Designing a minibinder against Pcc1

The target was the transcription factor Pcc1 from Geoglobus.

Target sequence: MRAKIEISGKKDWLRILKEIFVEKPEDRRSRAKVYLTDEKFVIEIIADDLIALRASVNSYLRLIRACIGTLEVIENG

Starting binder sequence: NSEEKEEIYWIIVIEQKGNKITVTIIPITEKESEKEKTKNKKKIKVDFDSKKKSLAFILDLLIDIFQFMDFDTIEKKLKAFQ

The predicted pose of the binder on its target:
């Protein structure tokens, strides 16, 4: 089972995601690849089952959320 | 091949242009025929006003609704916050 998360917008988003985003350690039931293409930040996830896929998608969304929260503080600060 | 019971592929795209954040969610099932996969490809596309709904808020919403991994539930919840 697979999922792909793509985020595009300001180059500052893409840069801070690439610089601050820390991949999760690989789980035996899931793995992910994180990369920047053109103007997109991309996470590709492969999981053994739906439970693992859901957990991985949520974990990566939370990591992205943390990065975006940090950027908003910096830009407003 | 068709022996692979199911190939579930969830695509989540978040794009900001100006004051608009567009969230596109595409659940793809590759086990179906190529024609059926193409014809039956469901898609959720919802636009948010970035002055009213920040990317942080939208990400929090996605984290909550992707607990379900259910297209109809995700669509309903995402559109309710549009």
């Amino acid at each position: 089972m697979r999922a792909k998360i793509e985020i595009s917008g300001k180059k500052d988003w893409l840069r801070i995601l690439k610089e601050i985003f820390v991949e999760k350690p690989e789980d035996r039931r899931s793995r992910a690849k994180v990369y920047l293409t053109d103007e997109k930040f991309v996470i590709e996830i492969i999981a053994d089952d739906l439970i693992a896929l859901r957990a991985s998608v949520n974990s990566y969304l939370r990591l992205i959320r943390a990065c975006i929260g940090t950027l908003e503080v910096i830009e407003n600060g | 091949n068709s022996e692979e019971k199911e190939e579930i592929y969830w695509i989540i795209v978040i794009e900001q242009k100006g004051n608009k954040i567009t969230v596109t969610i595409i659940p793809i099932t590759e086990k179906e025929s190529e024609k059926e996969k193409t014809k039956n490809k469901k898609k959720i596309k919802v636009d948010f006003d970035s002055k009213k709904k920040s990317l942080a808020f939208i990400l929090d919403l996605l984290i909550d609704i992707f607990q379900f991994m259910d297209f109809d539930t995700i669509e309903k919840k995402l559109k309710a916050f549009q």

All structures and binding outcomes described here were computed predictions, not measurements.

1. V13N/I14Q changed the binder's first strand. V13 had rested against target E6, while I14 had packed on target I7 and made backbone hydrogen bonds with target E6 and S8. The variant showed poorer predicted binding than the starting design. Both new residues formed hydrogen bonds, N13 to target E6 and Q14 to target S8, but binder Q16 lost its backbone pairing with target S8 and its contact with target W13. The added polar bonds probably did not repay disturbed strand pairing and an amide placed against a nonpolar side chain.

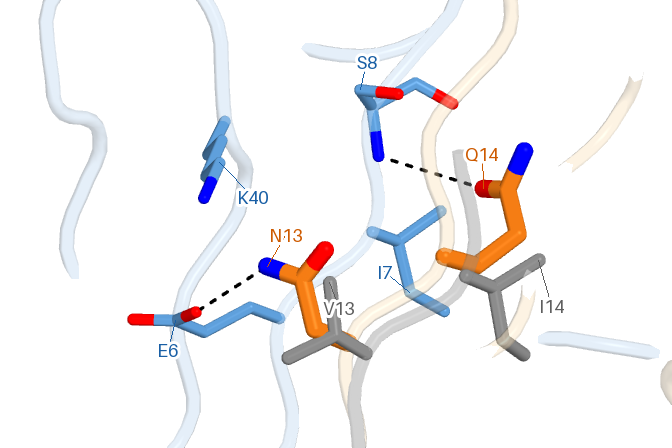
I14Q and V13N near target E6, I7, S8 and K40, with old side chains in gray, new ones in orange and target residues in blue. In every panel, a dashed line is a polar contact in that particular model; the text counts only contacts that most of the models share.

2. E15P replaced a first-strand glutamate that had only grazed target S8. The modelled interface was plausibly less stable than that of the starting design. P15 made no lasting target contact, and farther along the strand binder W10 lost its backbone pairing with target R2, while packing on target M1 and A3 also suffered. Proline lacks an amide hydrogen and restricts the backbone, so it may have distorted the strand well beyond its own position.

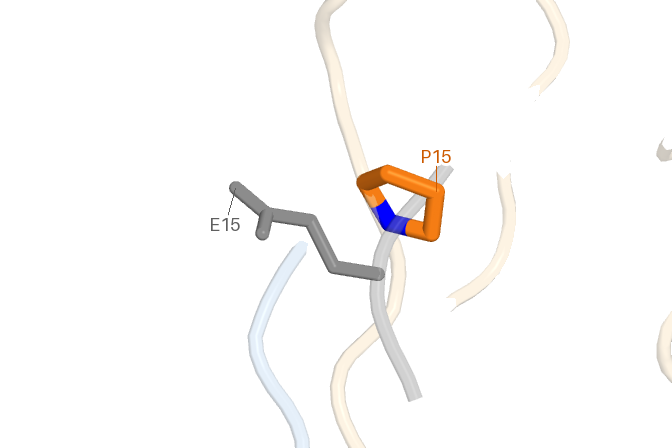
E15P, with the old binder laid onto the new pose and no target residue close enough to be drawn.

3. L59E altered the binder's first helix, where the leucine had lain against target I64, R65 and I68. Interaction with the target was predicted to be disfavored relative to the starting design. E59 reached the same residues but formed no salt bridge with target R65. The likely cost was burying a charge beside the target's isoleucines.

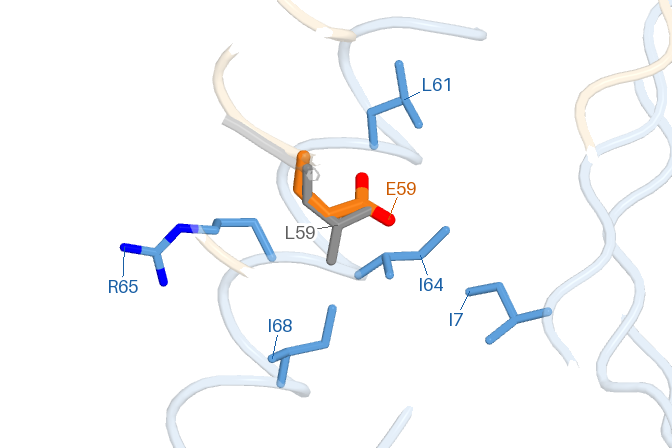
L59E among target I7, L61, I64, R65 and I68.

4. V13K/Q16I changed the first strand, where V13 had touched target E6, and Q16 had paired with the backbone of target S8 and leaned on target W13. Per the model, the pair probably boosted affinity, and this became the best design so far. K13 still touched target E6, I16 kept the backbone pairing but now lay against target K10, and binder F66 gained contact with target L61. Lysine near a glutamate may have offered favorable electrostatics, and isoleucine suits a strand, but this variant alone could not separate the two.

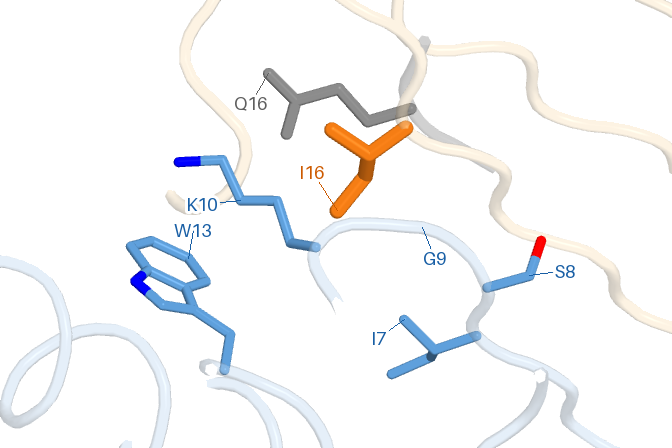
Q16I beside target I7, S8, G9, K10 and W13.

5. I12W enlarged a first-strand residue that had packed on target I5 and paired with the backbone of target K4 and E6. This form was predicted to grip the target less tightly than the best design so far. W12 kept those contacts, but binder F66 lost its hold on target L61 and a hydrogen bond with target N58. The bulky indole may have crowded the neighboring binder helix.

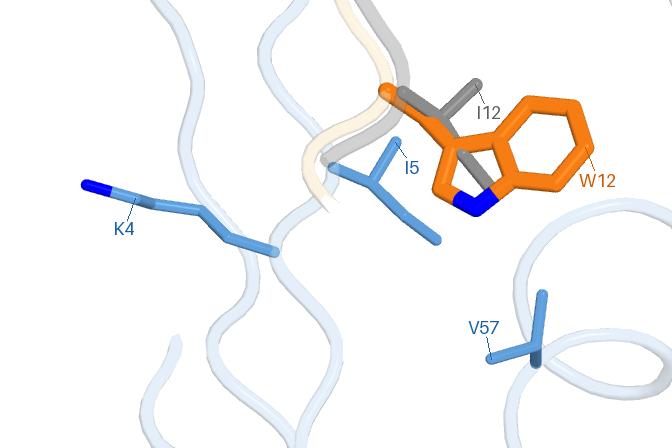
I12W with target K4, I5 and V57.

6. I16Q/L62I restored glutamine where I16 had contacted target S8 and K10, and changed a first-helix leucine that had only brushed target L61. In simulations, the variant bound about as favorably as the best design so far and was not kept. Q16 retained the backbone pairing without touching target K10, and I62 stayed peripheral. Binder E15 gained contact with target S8, while contacts with target I5, W13 and N58 dropped away, apparently at little net cost.

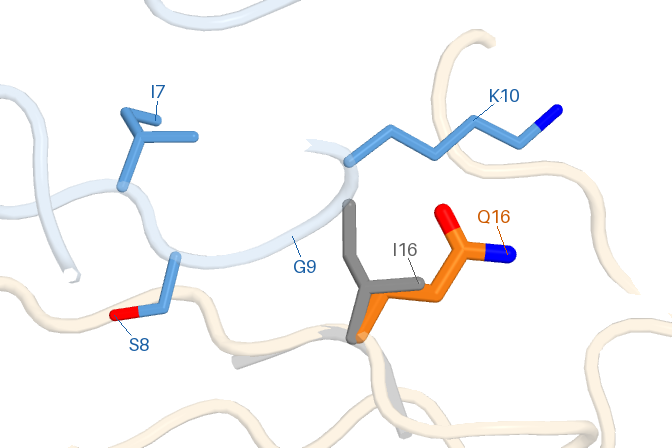
I16Q near target I7, S8, G9 and K10.

7. I8K put a charge early in the first strand, where the isoleucine had touched target M1 and paired with the backbone of target R2. The variant showed essentially unchanged predicted binding and was set aside. K8 preserved the pairing but gave up target M1, and binder F66 slipped off target L61. The isoleucine side chain therefore seemed to contribute little.

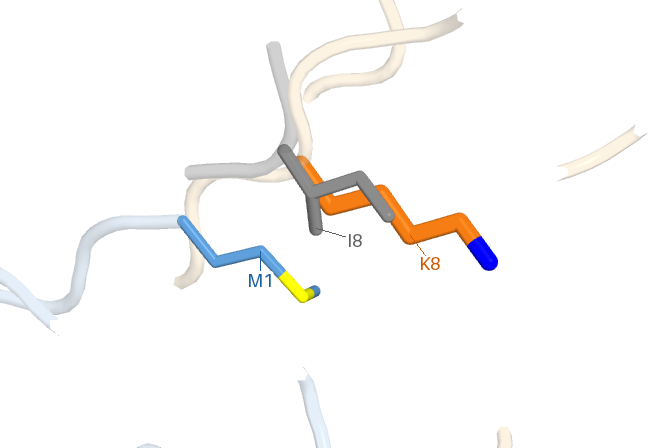
I8K next to target M1.

8. Y9G removed a first-strand ring that had lain across target R2, A3 and K4. The modelled interface was plausibly as stable as before, and Y9 was retained. G9 hardly reached the target, and some contacts with target I7, K10 and R65 disappeared, but binder F66 and M69 gained hydrogen bonds with target R54. These gains may have offset the losses.

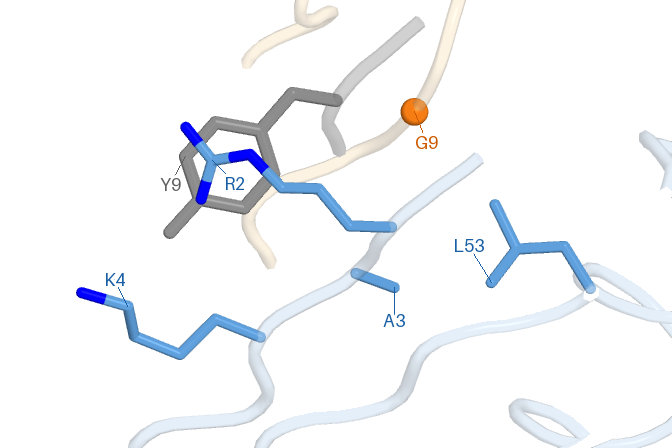
Y9G with target R2, A3, K4 and L53.

9. S54Q/L62Y/F66M changed a loop serine that had skimmed target E72, along with two first-helix residues. L62 had brushed target L61, and F66 had packed on target V57 and L61 and hydrogen-bonded with target N58. Interaction was predicted to be strongly disfavored relative to the best design so far. Q54 had no stable contact, Y62 settled on target L61, and M66 kept only target V57. Losing the aromatic ring at position 66 while adding one a turn away may have upset helix packing, though no single substitution could be blamed.

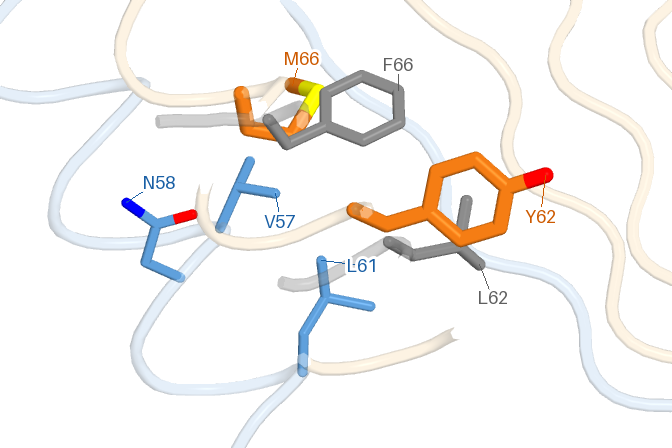
F66M and L62Y near target V57, N58 and L61.

10. I8L/W10Y/A56Y spanned the first strand and first helix. I8 had contacted target M1 and R2, W10 had paired with target R2 and K4, and A56 had packed on and hydrogen-bonded with target R65. Per the model, the combination probably did not alter affinity, and it was not carried forward. Both strand residues lost their pairing with target R2, whereas Y56 lay against target R65 and G69 and binder I11 reached target K4. New packing may have compensated for a frayed strand end.

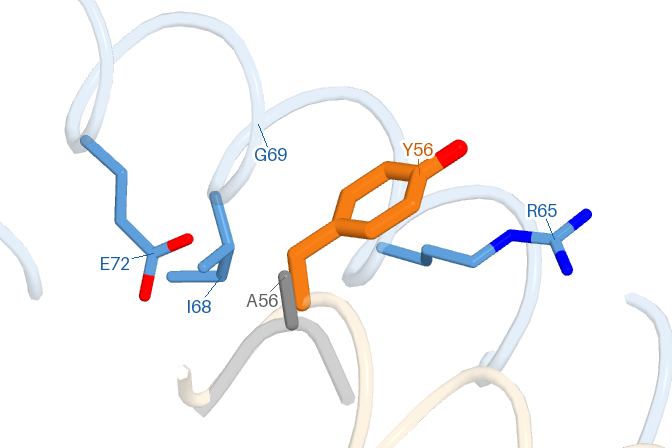
A56Y beside target R65, I68, G69 and E72.

11. I14F/I63L replaced two binder isoleucines. I14 had packed on target I7 from the paired strand, and I63 on target L61, R62 and R65 from the first helix. This form was expected to grip less tightly than the best design so far. F14 additionally reached target L61, L63 exchanged target R65 for N58, and binder F66 lost target N58 and L61. The larger ring may have displaced F66, although the reshaped side chain at position 63 could also have been responsible.

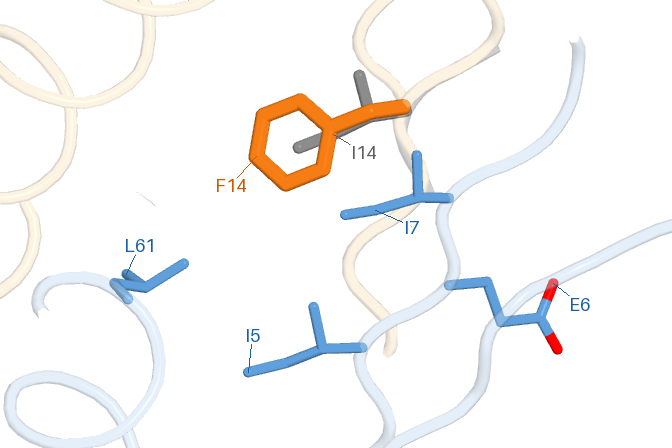
I14F with target I5, E6, I7 and L61.

12. I12V/K13H/I14Y changed consecutive first-strand residues that had rested on target I5, E6 and I7, respectively. In simulations, the variant bound far less favorably than the best design so far. The binder could not be placed reliably, so no new contacts could be read. A smaller side chain at position 12, a lost charge at 13 and a bulky, more polar ring at 14 might each have contributed.

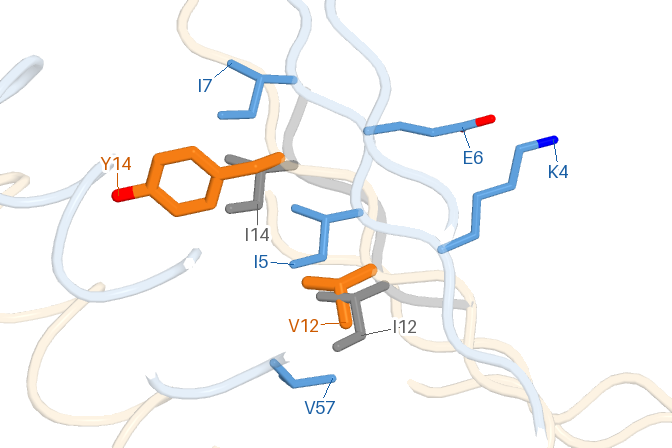
I14Y and I12V with target K4, I5, E6, I7 and V57.

13. I16Q alone replaced the strand isoleucine that had paired with target S8 and touched target K10. The variant showed about the same predicted binding as the best design so far, so I16 stayed. Q16 kept the pairing and lost the packing. Because this design differed from the start only by V13K, the result suggested that the lysine had supplied most of the gain in variant 4.

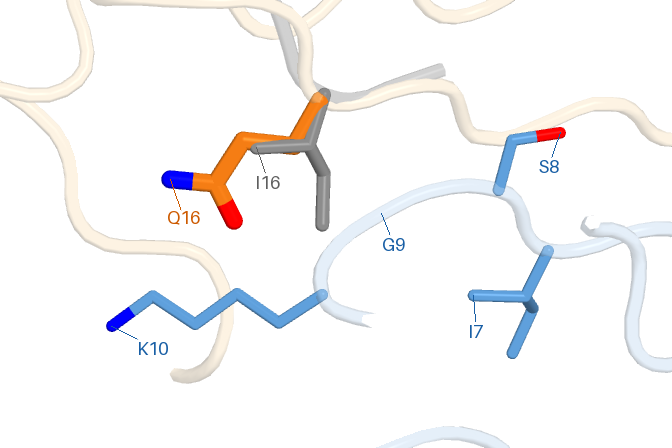
I16Q alongside target I7, S8, G9 and K10.

14. E15M/L62I/F68Y altered one first-strand and two first-helix residues, which had made only glancing contact with target S8, L61 and R54, respectively. The computed interface was plausibly as stable as before, and the substitutions were not kept. M15 and I62 remained marginal, and Y68 had no persistent contact. These positions appeared tolerant, even though contacts with target I5, I7 and N58 were lost elsewhere.

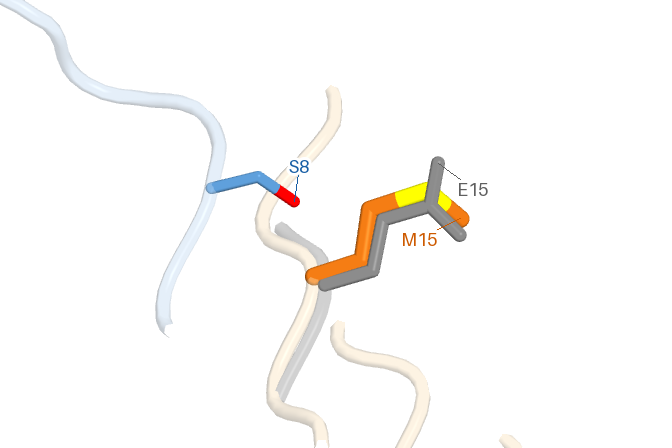
E15M near target S8.

15. P27N replaced a proline in the binder's second strand that had made no regular contact with the target. Interaction was predicted to be favored, and the variant became the best design so far. N27 did not engage the target either, although binder M69 gained target V57 and binder F66 lost target L61. The contacts did not explain the gain. Removing a proline from a strand may have steadied the binder's own sheet.

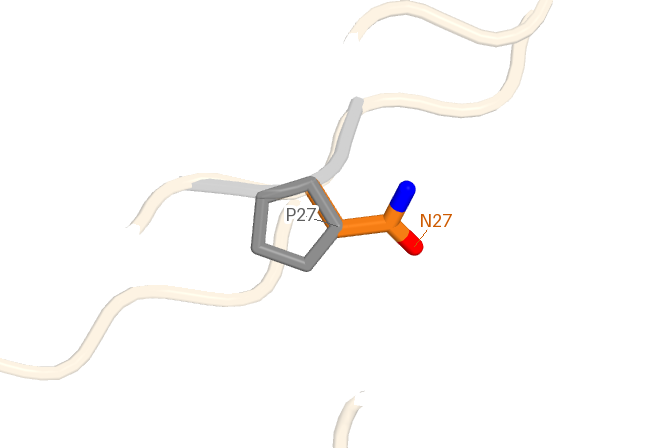
P27N, with no target residue close enough to be drawn.

16. L55M changed a first-helix leucine that had sat against target W13 and I68. Per the model, it probably left affinity unchanged, and L55 was retained. M55 kept both contacts, it and binder A56 gained hydrogen bonds with target E72, and binder I16 reached target W13. Either nonpolar side chain seemed to suit this patch, and the added contacts brought no evident benefit.

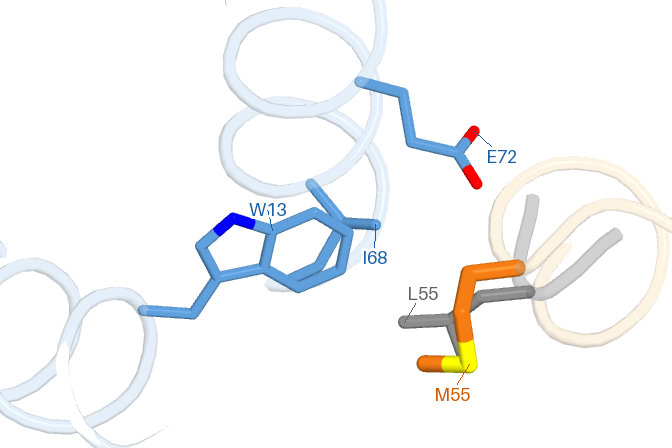
L55M with target W13, I68 and E72.

17. E7D/L61I/E75A shortened a first-strand glutamate that had formed a salt bridge with target R2. It also changed binder L61 and E75, in the first and second helices, neither of which had consistently touched the target. This form was predicted to grip more tightly than the best design so far and replaced it. D7 kept the salt bridge, binder L55 and A56 gained hydrogen bonds with target E72, and binder M69 lost target V57. Similar bonds had not helped variant 16, so the cause remained uncertain, with salt-bridge geometry and subtle changes in the fold both possible.

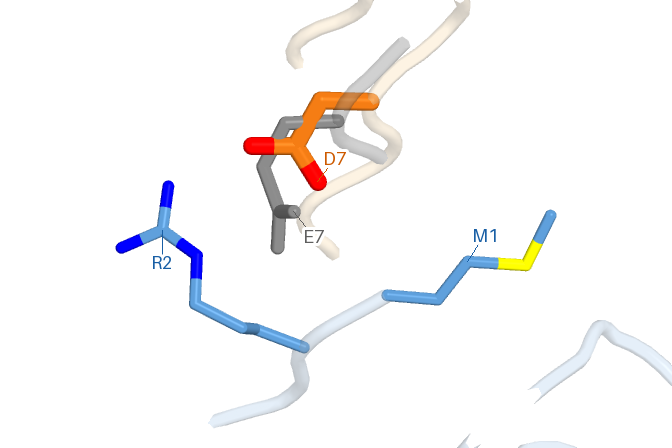
E7D beside target M1 and R2.

The best design overall carried E7D/V13K/Q16I/P27N/L61I/E75A. Its predicted binding was far better than that of the starting design, and its interface was modelled with confidence.

Final binder sequence: NSEEKEDIYWIIKIEIKGNKITVTIINITEKESEKEKTKNKKKIKVDFDSKKKSLAFILDILIDIFQFMDFDTIAKKLKAFQ

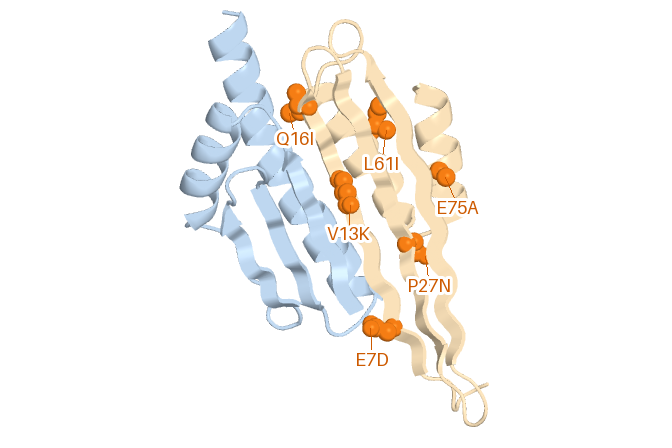
The whole final complex, with the target in pale blue, the binder in pale orange and side chains that differ from the start as orange spheres.

The predictions favored a binder that paired a strand with the target's backbone from R2 to S8, through binder positions 8, 10, 12, 14 and 16. They favored keeping isoleucine at 12 and 14 and, apparently, placing lysine at 13 beside target E6. An acidic residue at binder position 7 met target R2, while positions 8, 9 and 16 tolerated other side chains. Away from the interface, asparagine was preferred to proline at binder position 27.

Against the target's helical surface, the favored designs kept nonpolar side chains at binder positions 55, 59, 63, 66 and 69, covering a stretch from target L50 to I68, with binder D60 forming a salt bridge to target R65. The predictions argued against proline at binder position 15, tryptophan at 12 and glutamate at 59. Polar or aromatic residues at 14 and replacement of binder F66 also fared poorly, though these were tried only in combination with other substitutions.